Engineer: The target is a PolyVal metallopeptidase superfamily domain: MKIPESVRIAGSEYEVIHEDTLLKNDRLCYGTIDFNGNTIHLSKTDACGDATRKITLLHEILHGICLHYGIELADKEEDVVERMAFGLYQVLSDNEERFFK
The starting minibinder is: GKFDEEEFKKKAREIILEKLKDEDEEVKKEVVGDLMFGIDKMVRYGGDELLEWLDRIFEVFKSPDYPEEIQEKMKEIKKILKELLEKMLAEQ

Co-folded model of the target and the binder:
Amino acid sequence: MKIPESVRIAGSEYEVIHEDTLLKNDRLCYGTIDFNGNTIHLSKTDACGDATRKITLLHEILHGICLHYGIELADKEEDVVERMAFGLYQVLSDNEERFFK
Amino acid sequence: GKFDEEEFKKKAREIILEKLKDEDEEVKKEVVGDLMFGIDKMVRYGGDELLEWLDRIFEVFKSPDYPEEIQEKMKEIKKILKELLEKMLAEQ
Repeated sequence: MKIPESVRIAGSEYEVIHEDTLLKNDRLCYGTIDFNGNTIHLSKTDACGDATRKITLLHEILHGICLHYGIELADKEEDVVERMAFGLYQVLSDNEERFFK
Repeated sequence: GKFDEEEFKKKAREIILEKLKDEDEEVKKEVVGDLMFGIDKMVRYGGDELLEWLDRIFEVFKSPDYPEEIQEKMKEIKKILKELLEKMLAEQ
């Protein structure tokens, strides 16, 4: 799986923007999604590998899916999305040739 | 809680850094960063599934593209961290 320049979620186009310093609530974070501007922001940190960046992208995409498809997880959303991002990444990574060859 | 999450993360980082100390700095930063990302999510979201999350972390971040030396060191790290986690969970 490669990180694209943009991703379409439920008919909305989200630009993928790479940030040298990414903050959420004044704390460093790996990724964010902005529904007002239709952007996903990923940290450029060199303190992690591509797998962390790809899992982070999937994490933000899953938040986008929750919004656009009306999936209301309330205070469970972060836990569900985190688990799903790891699992989805493993599926895509383990089946790379099946999906992307 | 009964499990000291910050102590586990601190010891895990020390173990990972020591096992990778002779590796190239760029490779070391990437592997340490990926493993600590996974460990942070494990302690935050793992709940009753901490041992399963540990196994998942090493399955997710292993890569056939890593040199065999790195892959072997990751197996050693996993074993040590699993033993540490089991010990700390038993002390509750």

Analyst: Every structure and binding outcome here comes from computation rather than measurement.

Engineer: Would the binder variant Asp34Gln+Trp53Asp be preferred over the starting design?

Analyst: No, the start is predicted to bind far better. Its Asp34 hydrogen-bonds to target Thr52 and the Gly49 backbone, while its Trp53 rests against target Arg83 and Phe86. The variant has no reliable placement, and either substitution could be responsible.

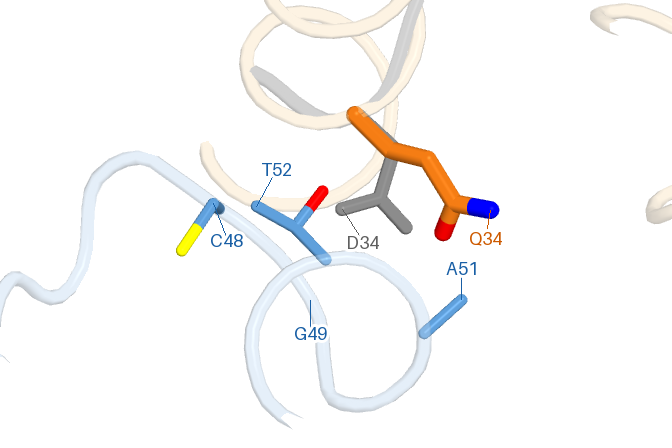
Asp34Gln is overlaid on the earlier pose, with the old side chain gray, the new one orange, and target residues including Gly49 and Thr52 blue. In every panel, a dashed line is a polar contact in that particular model; the description keeps to bonds found in a majority of the models.

Engineer: Does Val60Ala+Pro64Gly hurt or help binding?

Analyst: It is predicted to help, and becomes the current lead. Ala60 only grazes target Phe86, Tyr89 and Gln90, where valine packed, and Gly64 brushes that tyrosine. Binder Ser63 gains a hydrogen bond to target Asp94, and binder Glu30 a backbone one to target Gly49. Less bulk and a freer loop may let the third helix settle differently.

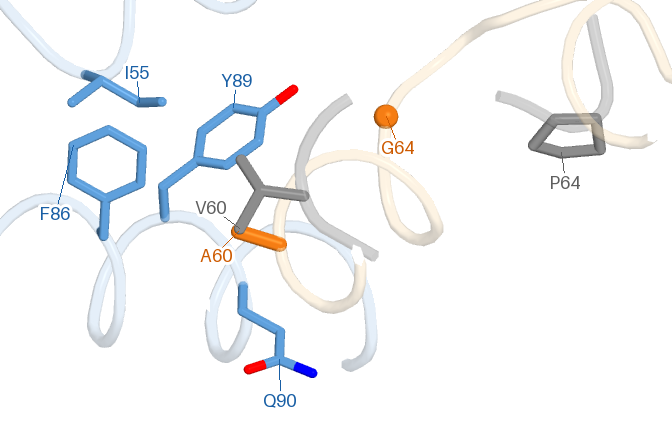
Val60Ala+Pro64Gly is shown with target Phe86, Tyr89 and Gln90.

Engineer: If the current lead acquires Lys41Ser+Glu49Asp, which way does binding move?

Analyst: Probably nowhere; the prediction stays flat, so the lead stands. Ser41 replaces lysine's salt bridge to target Glu82 with a hydrogen bond, and Asp49 keeps the bridge to target Arg83. Shorter side chains seem adequate here.

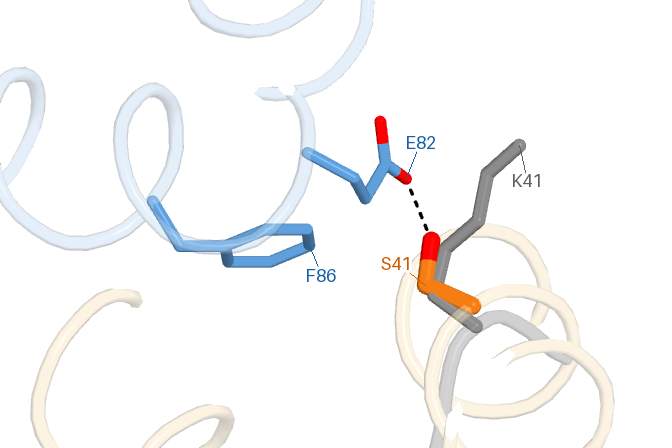
Lys41Ser is shown with target Glu82 and Phe86.

Engineer: Is Lys41Ser+Trp53Leu likely to strengthen binding?

Analyst: No, it is modelled as neutral and is not kept. Ser41 again bonds to target Glu82. Leu53 skims target Arg83 and leaves Phe86, but binder Phe61 now meets that ring, perhaps compensating.

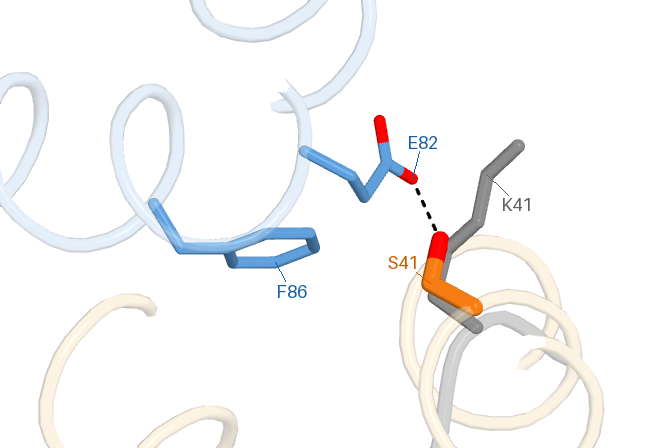
Lys41Ser appears beside target Glu82 and Phe86.

Engineer: Does Gly33Ala+Lys41Leu+Trp53Asn+Ser63Lys give the target a stronger partner?

Analyst: No, a far weaker one is predicted, with no dependable pose. The substitutions remove the groups bonding to target Glu82 and Asp94 and the ring against target Arg83, so several losses may add up.

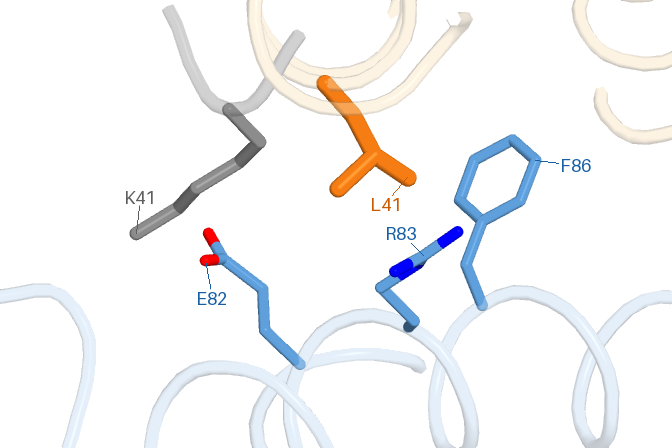
Lys41Leu is shown with target Glu82, Arg83 and Phe86.

Engineer: If we introduce Glu30Asp+Gly33Asn+Phe37Tyr+Lys41Arg, should the binder improve?

Analyst: No, expect a steep decline. Along the second helix, Asp30 and Asn33 bond to the target backbone at Asp50 and Asp46, while Tyr37 and Arg41 both engage target Glu82. Yet binder positions 30 and 34 lose their bonds to target Gly49, suggesting that the new contacts come with a less favorable seating.

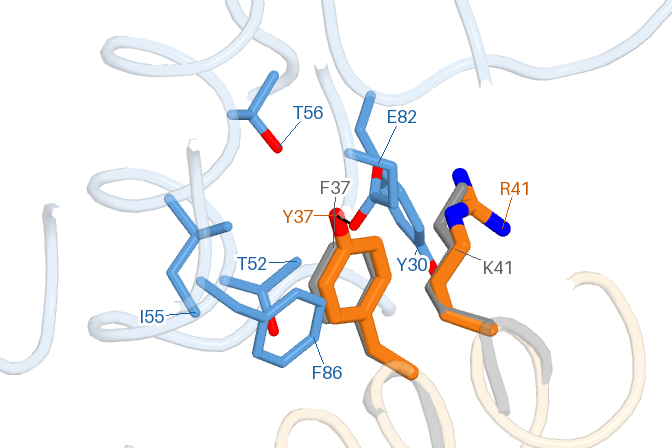
Phe37Tyr+Lys41Arg is shown with target Tyr30, Ile55, Glu82 and Phe86.

Engineer: Would Phe37Leu+Gly64Leu be preferred over the current lead?

Analyst: No, the lead is predicted to bind much better, and the variant's placement is uncertain. Binder Phe37 lies among target Tyr30, Thr52, Ile55 and Phe86. Leucine may fill that largely hydrophobic patch poorly, though losing the flexible loop glycine could also matter.

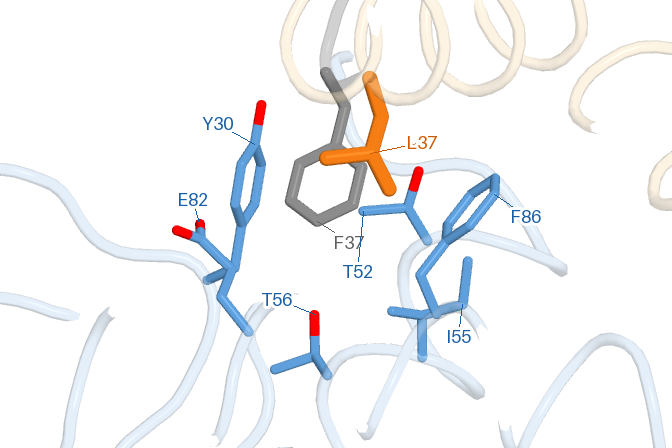
Phe37Leu is shown with target Tyr30, Thr52, Ile55 and Phe86.

Engineer: Does Lys29Arg+Asp34Gln+Gly38Lys+Ala60Tyr hurt or help?

Analyst: It hurts badly in the prediction, leaving no trustworthy pose. In the lead, Lys29 pairs with target Asp46, Asp34 bonds to target Gly49 and Thr52, and Gly38 and Ala60 skim target Phe86. Crowding that ring or disturbing those bonds are both plausible causes.

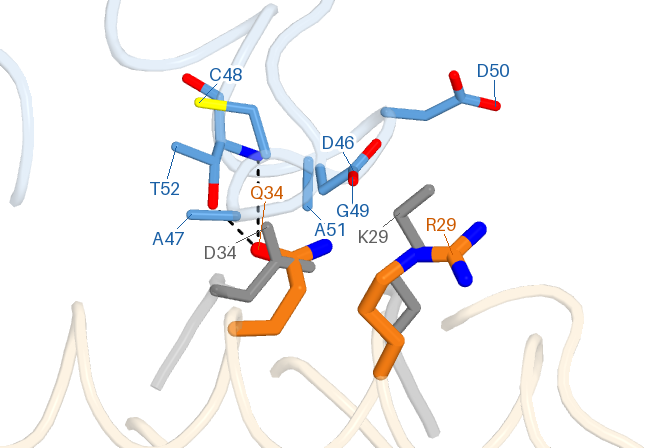
Asp34Gln+Lys29Arg is shown with target Asp46, Gly49 and Thr52.

Engineer: With Glu30Asp+Lys73Leu, which direction would binding move?

Analyst: Downward, by the prediction. Asp30 gives up target Cys48 and Gly49 for the Asp50 backbone, while position 73, on the fourth helix, makes no lasting contact either way. The acid's shorter reach may be the cause, but it is not isolated.

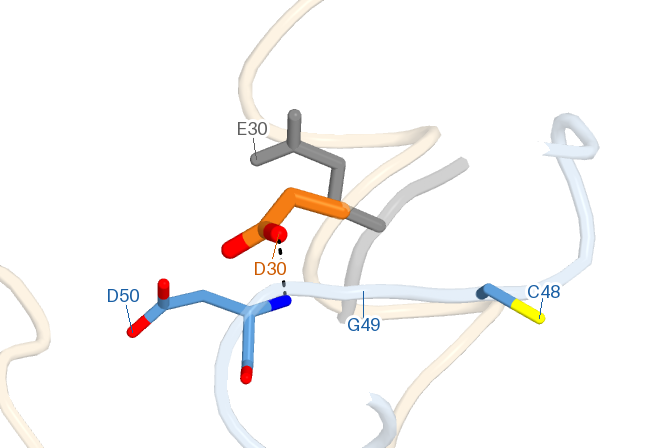
Glu30Asp is shown with target Cys48, Gly49 and Asp50.

Engineer: Is Trp53Asn+Ala60Val likely to strengthen binding?

Analyst: No, it is expected to weaken it. Val60 regains its packing against target Phe86, Tyr89 and Gln90, but Asn53 falls out of contact, and binder Glu49 loses its salt bridge to target Arg83. A small polar residue may support that arginine poorly.

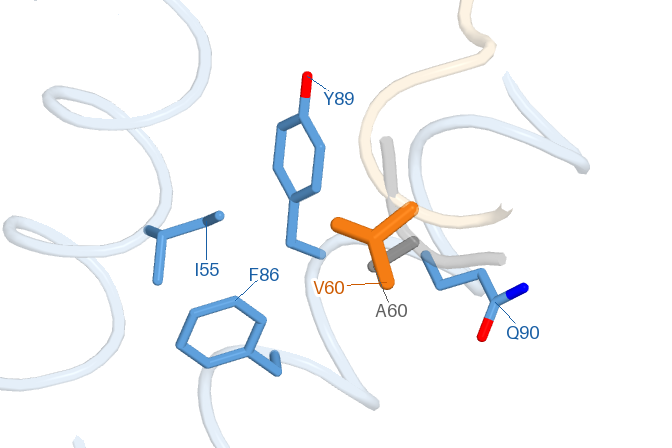
Ala60Val is shown with target Phe86, Tyr89 and Gln90.

Engineer: Does Gly33Val+Trp53Arg+Ala60Trp+Tyr66Ile make a stronger partner?

Analyst: No, a much weaker one is computed, without a credible placement. Arg53 could repel target Arg83, which tryptophan rested against. Val33 and Trp60 add bulk where small residues sat near target Cys48 and Phe86. These remain guesses.

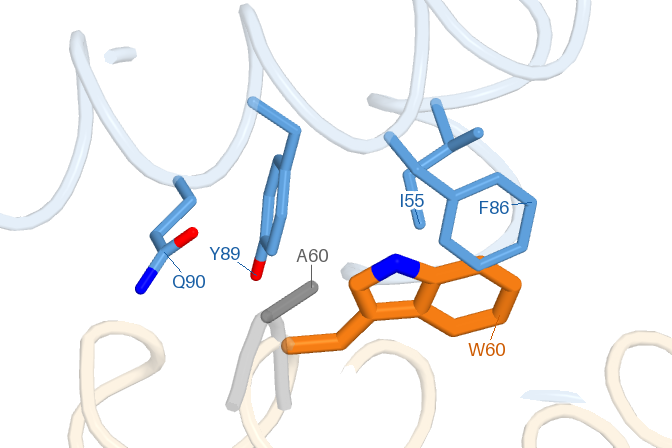
Ala60Trp is overlaid on the earlier pose beside target Phe86, Tyr89 and Gln90.

Engineer: Should we expect Glu59Asp+Ser63Pro to improve the binder?

Analyst: No, expect a large decline. Position 59 stays marginal, near target Gln90, but Pro63 loses serine's hydrogen bond to target Asp94. Binder Glu49 and Trp53 also let go of target Arg83 and Phe86, respectively. Proline may distort the end of the third helix.

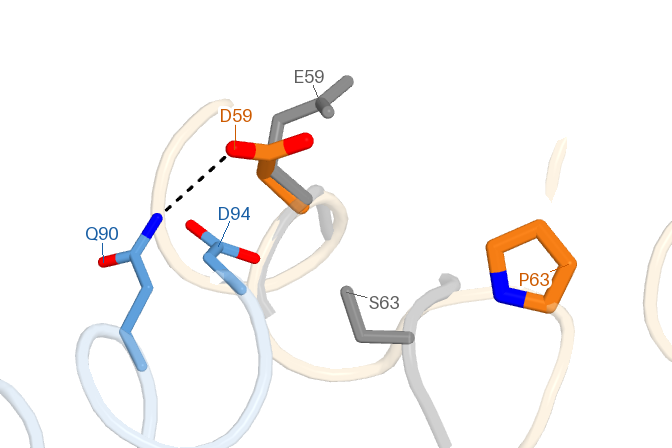
Ser63Pro+Glu59Asp is shown with target Gln90 and Asp94, the old binder overlaid on the new pose.

Engineer: Would Glu30Asp+Trp53Asn be preferred for engaging the target?

Analyst: No, the current lead is predicted to bind better. Binder Asp30 and Asp34 shift their bonds from the target's Gly49 backbone to Asp50 and Ala51, and Asn53 only brushes target Arg83. Both substitutions appear in earlier losing variants, though never alone.

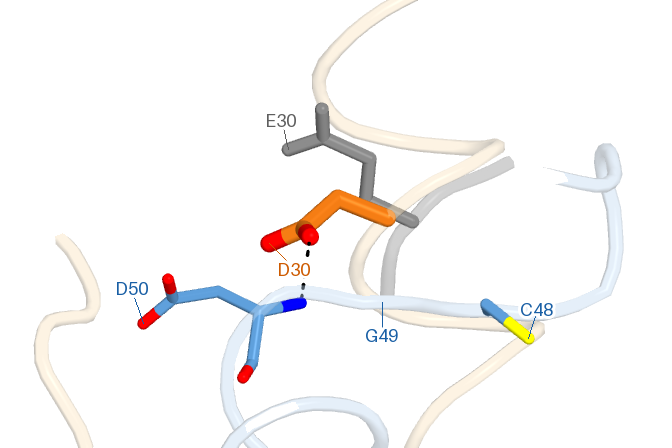
Glu30Asp appears beside target Cys48, Gly49 and Asp50.

Engineer: Does Gly33Ser+Gly64Thr hurt or help?

Analyst: It is predicted to hurt greatly. Ser33 bonds to the target's Gly49 backbone, but binder Glu30 loses its own bond there, and binder Lys29 its salt bridge to target Asp46. Thr64 makes only glancing contact. Even a small side chain at 33 may displace its neighbors.

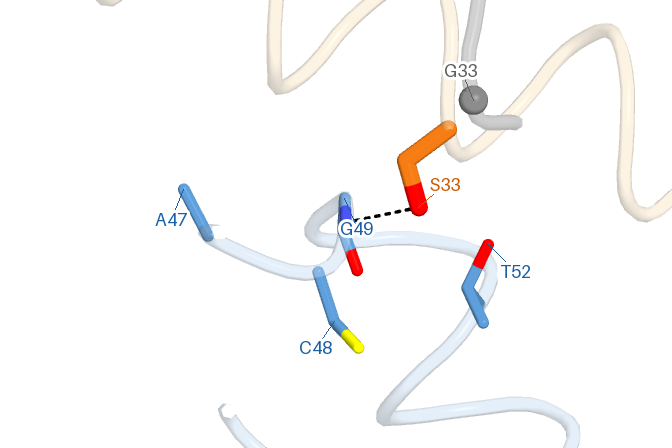
Gly33Ser is shown with target Ala47, Cys48 and Gly49.

Engineer: If the lead acquires Gly33Leu+Tyr45Arg+Glu49Gly+Arg56Tyr, where does binding go?

Analyst: Sharply downward, the prediction says. Binder Tyr45 lies against target Glu78, Asp79 and Glu82, whereas Arg45 loses that packing and sits near the similarly charged target Arg83. Gly49 also drops the salt bridge to that arginine, so repulsion plausibly replaces attraction.

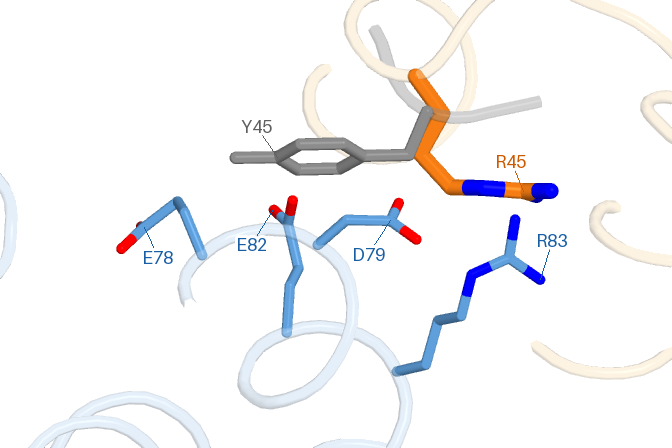
Tyr45Arg is shown with target Glu78, Asp79, Glu82 and Arg83.

Engineer: Is Asp34Tyr+Phe37Leu likely to strengthen binding?

Analyst: No, predicted binding is far weaker, and no convincing pose emerges. Both original residues meet target Thr52, one through hydrogen bonds and one through its ring. Replacing them together probably disrupts adjacent polar and hydrophobic anchors.

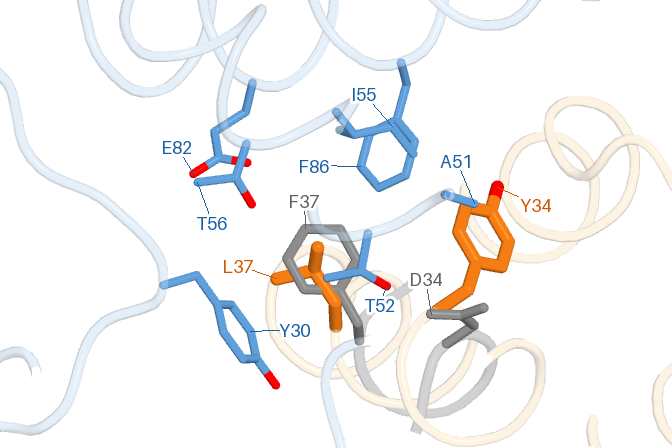
Asp34Tyr+Phe37Leu is shown with target Tyr30, Thr52, Ile55 and Phe86.

Engineer: Does Lys41Ser+Glu49Asp+Phe61Leu+Lys78His give the target a stronger partner?

Analyst: Yes, a stronger one is predicted, and it becomes the current lead. Ser41 and Asp49 still hold target Glu82 and Arg83. Leu61 eases off target Ala51 and Ile55, while binder Ala60 settles against target Phe86 and binder Asp40 bonds to target Tyr30. Since Lys41Ser+Glu49Asp alone is neutral, the gain appears to need Leu61 or His78. Leu61 is likelier, as His78 has no stable target contact.

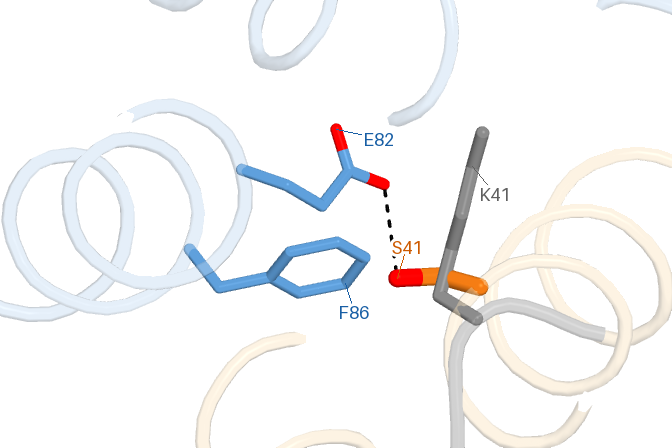
Lys41Ser is drawn with target Glu82 and Phe86.

Engineer: If we introduce Gly1Ser+Trp53Leu, should the binder improve?

Analyst: Yes, improvement is expected, making this the current lead. Ser1 stays out of contact. Leu53 rests on target Arg83 and leaves target Phe86 to binder Leu61, although hydrogen bonds to target Tyr30 and Asp94 disappear. The earlier Lys41Ser+Trp53Leu variant is neutral, so any benefit from leucine may depend on its neighbors.

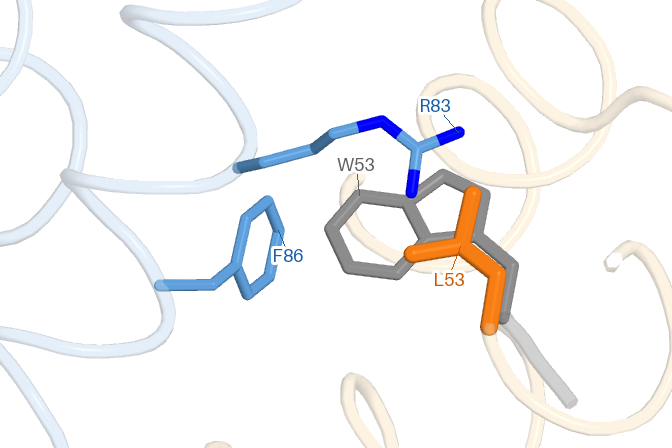
Trp53Leu is shown with target Arg83 and Phe86.

Engineer: Would Phe37His+Gly64Met be preferred over the current lead?

Analyst: No, the lead is predicted to bind far better. His37 keeps phenylalanine's neighbors and adds a hydrogen bond to target Glu82, while Met64 gains packing against target Asp50, Ala51 and Tyr89. The contacts do not explain the drop; burying a polar ring or restricting the loop might.

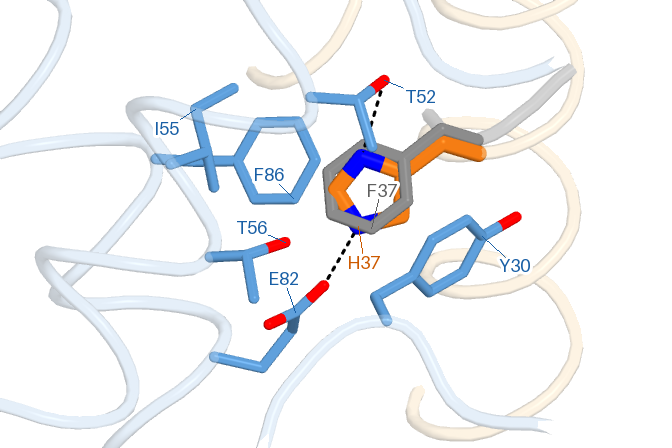
Phe37His is shown with target Tyr30, Ile55, Glu82 and Phe86.

Engineer: Which design comes out best overall?

Analyst: The one carrying Gly1Ser+Lys41Ser+Glu49Asp+Trp53Leu+Val60Ala+Phe61Leu+Pro64Gly+Lys78His, predicted to bind far better than the start: SKFDEEEFKKKAREIILEKLKDEDEEVKKEVVGDLMFGIDSMVRYGGDDLLELLDRIFEALKSGDYPEEIQEKMKEIHKILKELLEKMLAEQ

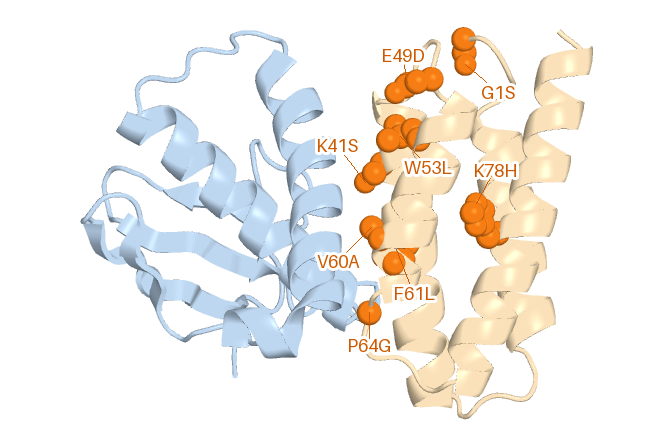
The final complex shows the target in pale blue and the binder in pale orange, with side chains that differ from the start as orange spheres.

Engineer: What does this target want from a binder?

Analyst: The predictions favor a second helix with Asp34 hydrogen-bonding to target Gly49 and Thr52, Phe37 placing a nonpolar ring among target Tyr30, Ile55 and Phe86, and Tyr45 lying along target Glu78, Asp79 and Glu82. Target Glu82 accepts serine or lysine at binder position 41. Target Arg83 suits an acid at binder position 49 and a hydrophobic residue at 53. Around target Phe86, the favored binder combination is modest in size and nonpolar: Ile57, Ala60 and Leu61.

They also favor keeping the binder's Glu30, Gly33 and Gly64. They disfavor replacing its Asp34 or Phe37, polar residues at 53, large rings at 60, arginine at 45 and proline at 63. Those cautions come from combined substitutions, so individual blame is uncertain. A new hydrogen bond is not enough by itself, since several variants gain one and still fall in predicted binding.